The target is a 2OG-Fe(II) oxygenase from Zooshikella.

Target sequence: MECSPAVQSFSQERLFTLVTEDLFKQGWSVQQNALPSVLLQGLVDEINYFDNKQLLMPAAIGRHNQKVLDQSIRSDRTLWFDGRSPTQMALLSLLDTFRLKLNQSLWLGLDEVECHYAIYDKGSFYKRHLDAFNGNESRVVSIVFYLNSGWHEADGGALKLYSVNSSKVVKMVLPEKGTCVCFMSCEIPHEVLPSLRSRMSIAGWFRRQSVAEKSLGL

Starting binder sequence: DDDDDDDRDDRFRRRRERRVAGMTPHEYAIDMLPTELGYLMFQFLRLAYRMGKDAEANNGRLDPKDLARLEELARRILRTAAALAKELKKA

The effects described here come from a structure prediction model, as do the structures, and real binding may differ.

The first candidate, F12Y/A83P, leaves predicted affinity about the same. In the binder's first helix, F12 lies against target residues E112 and R207 to Q209. Tyrosine keeps most of that packing and adds hydrogen bonds, including one to target D111, while P83 in the third helix loses most of alanine's contact with target L218. The starting design remains the template, the best design so far and the basis for further edits.

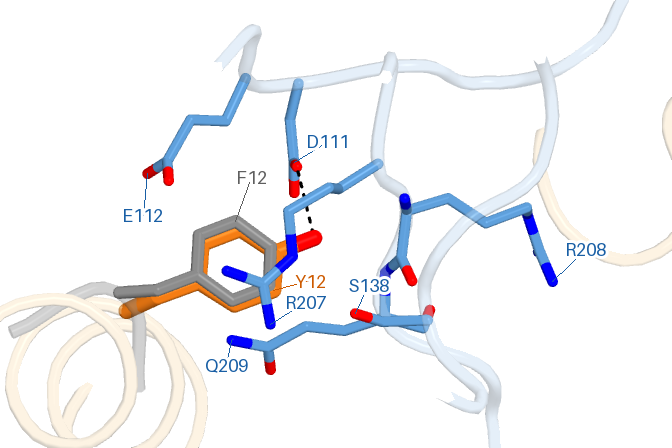
F12Y beside target D111, E112 and R207 to Q209, with the old side chain gray, the new one orange and target residues blue. The close-ups each come from a single predicted structure, whose polar contacts are dashed; the text goes by what most predictions agree on, which may be fewer bonds.

D9R/M32Q/D54E also scores level with the template. Binder D9 pairs with target R63 and R207; arginine instead finds target E114 in a shifted pose, so a new salt bridge may offset those lost. Q32 only grazes target V211, and position 54 lies outside the interface.

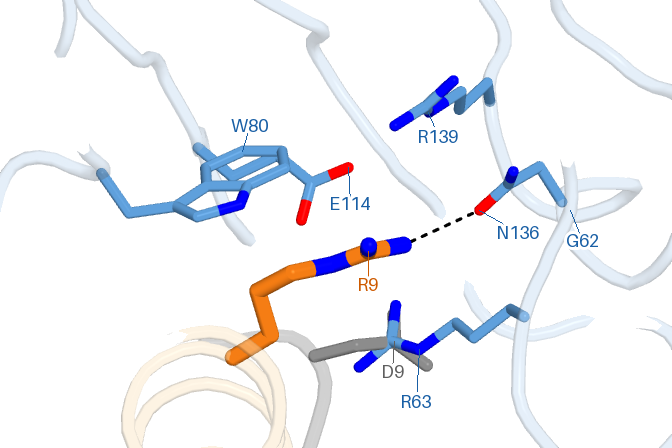
D9R near target R63, E114 and R139, with the old binder overlaid on the new pose.

D5W/F42M/R46F is predicted to bind much more weakly. In the binder's second helix, F42 fills a hydrophobic patch of target F24, L106, L108 and M184, of which methionine retains only L106. F46 cannot reproduce arginine's salt bridge to target E187 or its backbone hydrogen bonds, and W5 loses aspartate's hydrogen bonds. Any of these losses could contribute.

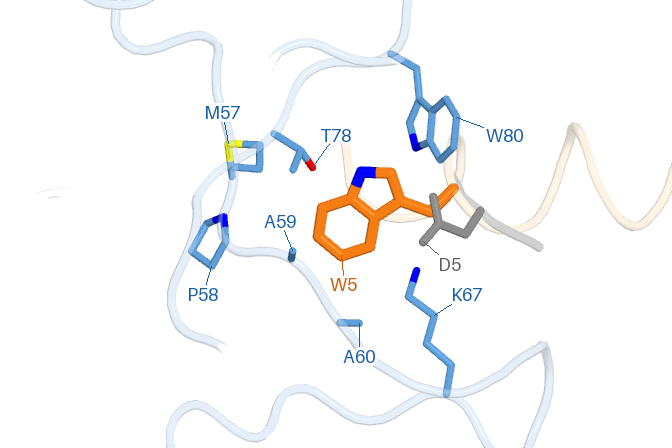
D5W beside target K67, T78 and W80.

With R15M/G38V/R79M, predicted affinity is far lower. The methionines remove salt bridges to target E112 and E213, and V38 puts bulk against target W107 where glycine had hardly touched. The pose shifts, drawing binder F12 away from target R207 and Q209.

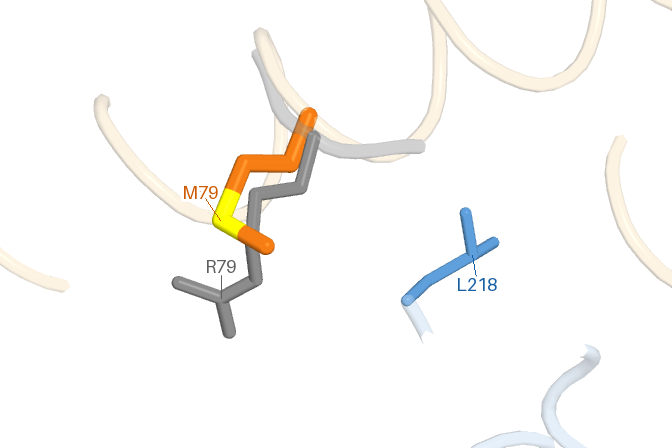
R79M near target L218, with the old binder overlaid on the new pose.

T35Y/Y39D is greatly inferior by the score, and the model cannot place the binder reliably. Binder T35 had rested on target G109, and Y39 on target L108, V140 and R208. A large ring may not fit at the first site, while a carboxylate would poorly replace aromatic packing at the second.

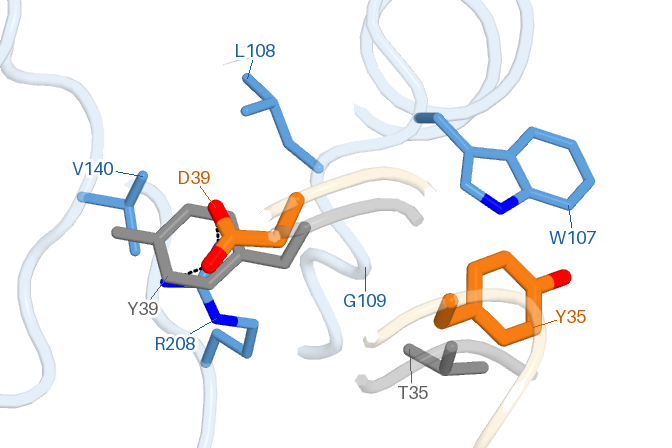
T35Y/Y39D with target W107, L108, G109, V140 and R208.

D6T/R46F/Y49S is expected to reduce affinity. T6 releases target H64, and S49 is too short to cover target F24 and K25 as tyrosine did. F46 still touches target E187 but has no charge to pair with it.

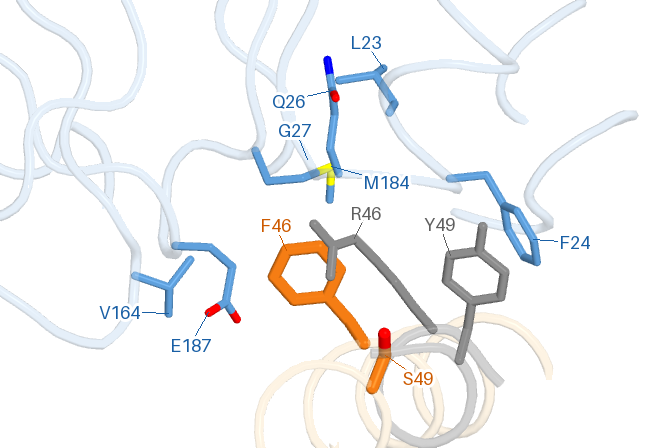
R46F/Y49S near target F24, Q26, G27 and E187.

For D1R/D3E/Y28F, the prediction is essentially unchanged. Neither edited residue at the binder's N-terminus has a lasting target contact, and the ring at 28 trades target L216 for V211, one hydrophobic partner for another.

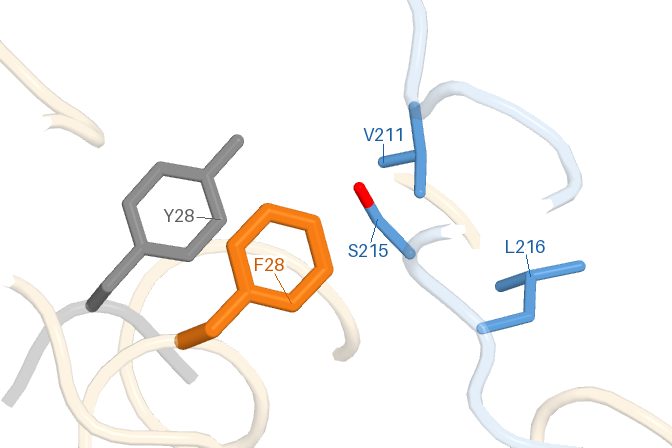
Y28F among target V211, S215 and L216.

D6H/L45S makes little difference to predicted affinity. H6 largely loses target H64, while S45 still touches target F24, and a salt bridge appears between binder R76 and target E213. Neither original side chain seems essential.

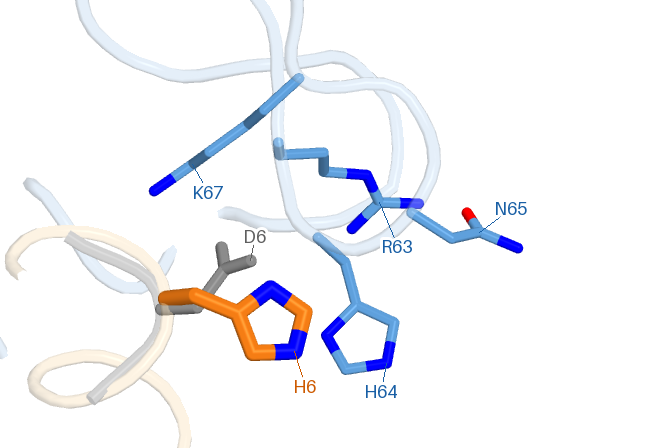
D6H beside target R63, H64 and K67.

R16Y/A29L is predicted to bind more tightly. Y16 continues to pack against target Q209, although arginine's hydrogen bond to the S210 backbone is gone. L29 reaches target L216, which alanine only brushed. This leucine pairing is a plausible source of the gain, but the edits are not tested separately. The candidate becomes the template.

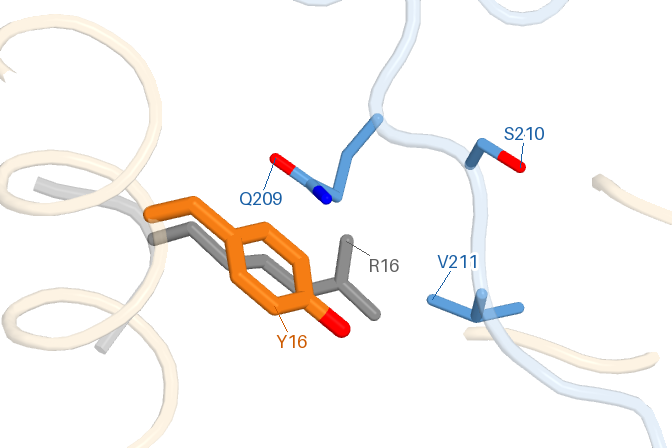
R16Y alongside target Q209, S210 and V211.

Against this template, Y28F/R46K scores about equally. F28 moves from target S215 to V211. K46 loses arginine's backbone hydrogen bonds but preserves both the packing on target F24 and the salt bridge to E187, suggesting that a long, positively charged side chain is enough here.

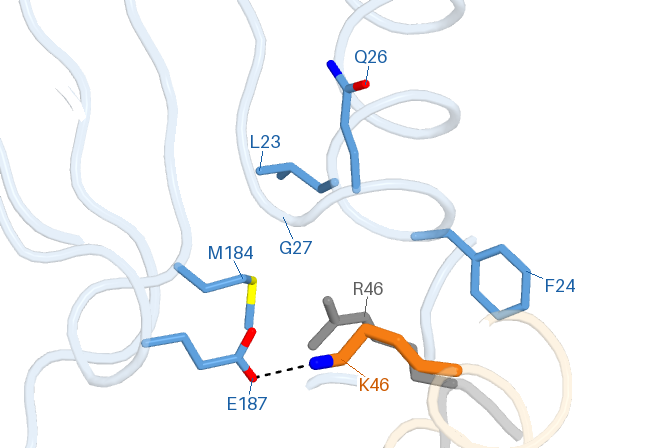
R46K near target L23, F24 and E187.

Predicted affinity is lower for F12L/E36D. Leucine covers less than the phenylalanine ring, losing target D111, S138 and Q209, and nearby binder D9 loses its salt bridges. The shorter D36 keeps its salt bridge to target R208 but no longer reaches L216.

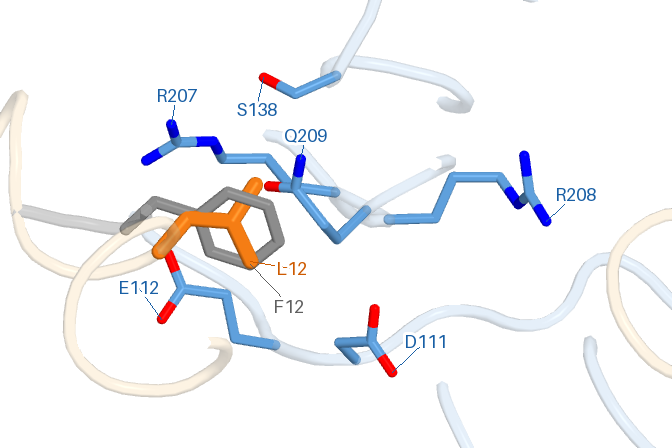
F12L among target D111, E112, S138 and R207 to Q209.

D7F/L45H has no appreciable effect on the score. F7 gives up a hydrogen bond to target H64 and finds no new partner. H45 lies against target F24, as leucine and serine did, so this position appears permissive.

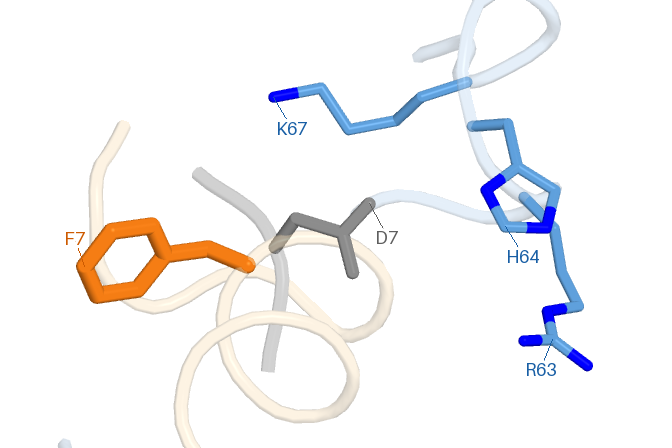
D7F near target R63, H64 and K67.

R13Y/R46L/R79M is expected to reduce affinity sharply. Y13 and M79 gain packing, but the salt bridges from binder positions 46 and 79 to target E187 and E213 disappear. The pose shifts, and binder L29 leaves target L216. Added nonpolar contact apparently cannot make up for these losses.

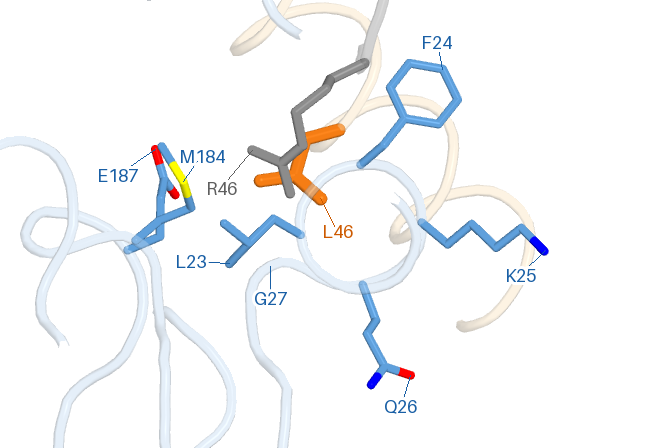
R46L near target F24, Q26, G27 and E187.

D7S/F12L is predicted to bind more weakly. S7 loses the hydrogen bond to target H64, and L12 retains only target E112 and R207. Since the same hydrogen bond was lost harmlessly in D7F/L45H, the missing ring at 12 is the likelier cause.

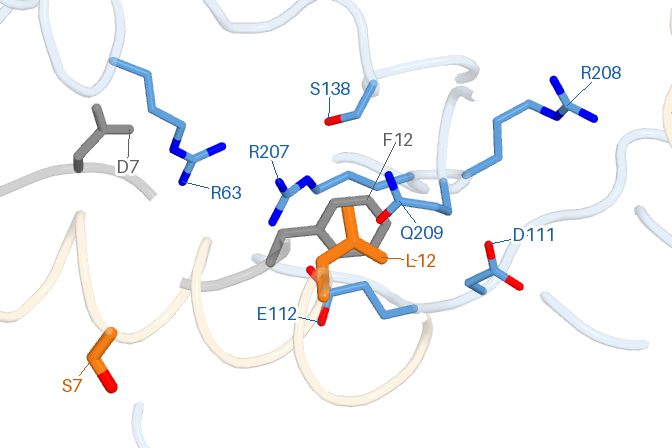
D7S/F12L with target R63, E112 and R207 to Q209.

L29P/Y39L gives a far lower predicted affinity. Binder Y39 had packed against target L108 and R208 while its backbone bonded to that of W107; leucine makes only glancing contact. P29 leaves target L216 for K214 and may distort the second helix, since proline lacks a backbone hydrogen bond donor. The binder settles in a different pose.

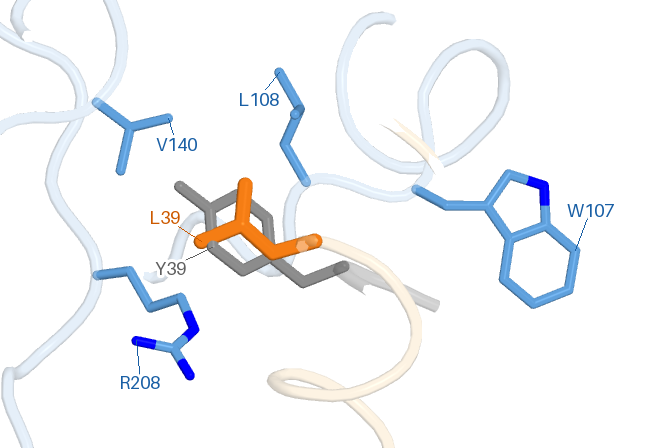
Y39L beside target W107, L108, V140 and R208.

D9E/T35S/I77V is expected to enhance affinity. The longer E9 gives up target R63 but keeps the salt bridge to R207, packs against G135 and N136, and hydrogen bonds to both the backbone and side chain of S138. S35 exchanges packing on target G109 for hydrogen bonds to R208, while V77 stays clear of the target. The gain probably comes from these polar contacts, and all three edits pass into the new template.

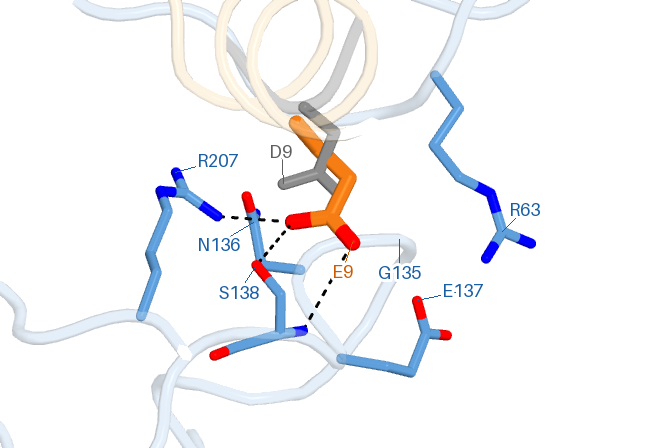
D9E beside target G135 to S138 and R207.

E9K/E36D is far inferior by the score. K9 abandons target S138 and R207 and touches only H64 in a shifted pose. Unlike the earlier arginine at 9, it finds no acidic partner, which may explain the different outcome. D36 also loses target L216 and may share responsibility.

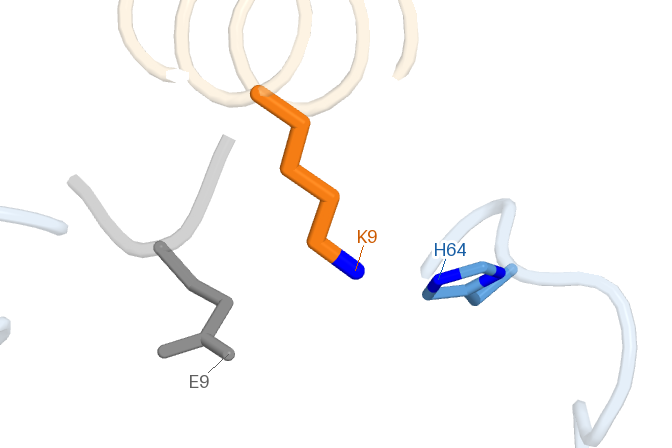
E9K near target H64, with the old binder overlaid on the new pose.

F12L/E36D, applied to the current template, is predicted to bind much more weakly. L12 holds only target E112, and D36 again keeps R208 but loses L216. As the pose shifts, binder E9 parts from target G135, N136 and S138, suggesting that the ring at 12 helps hold it in place.

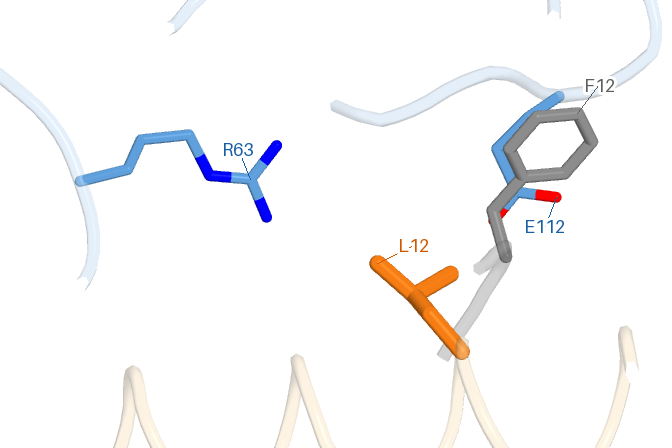
F12L with target R63 and E112, the old binder overlaid on the new pose.

The best design overall carries D9E/R16Y/A29L/T35S/I77V. Its predicted affinity is higher than that of the starting binder, and its interface is modelled with confidence.

Final binder sequence: DDDDDDDREDRFRRRYERRVAGMTPHEYLIDMLPSELGYLMFQFLRLAYRMGKDAEANNGRLDPKDLARLEELARRVLRTAAALAKELKKA

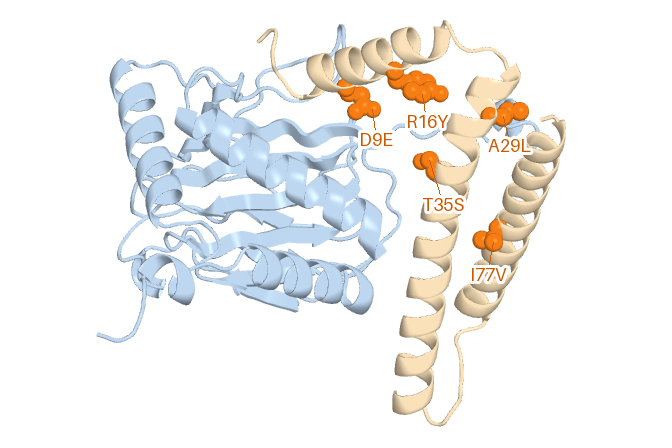
The final complex, with the target pale blue, the binder pale orange and side chains that differ from the start as orange spheres.

For this target, the predictions favor an aromatic ring at binder position 12, against target E112 and R207 to Q209, with glutamate at 9 reaching S138 and R207. On the second helix, they favor Y39 against target L108 and R208, F42 in the hydrophobic patch around F24, and arginine or lysine at 46 for E187. Target R208 is well matched by a small hydroxyl side chain at 35 and glutamate at 36, and target L216 by leucine at 29. Tyrosine suits 16, and the arginines at 15 and 79 are worth keeping for target E112 and E213. Binder positions 1, 3, 6, 7, 28 and 45 appear more tolerant.

The predictions disfavor replacing the rings at 12 or 39 with leucine, or the charges at 46 and 79 with hydrophobic side chains. Lysine at 9, proline at 29, tyrosine at 35 and aspartate at 36 or 39 also appear only in weaker-scoring candidates. Because every candidate combines edits, these preferences are inferences, strongest where the same pattern recurs.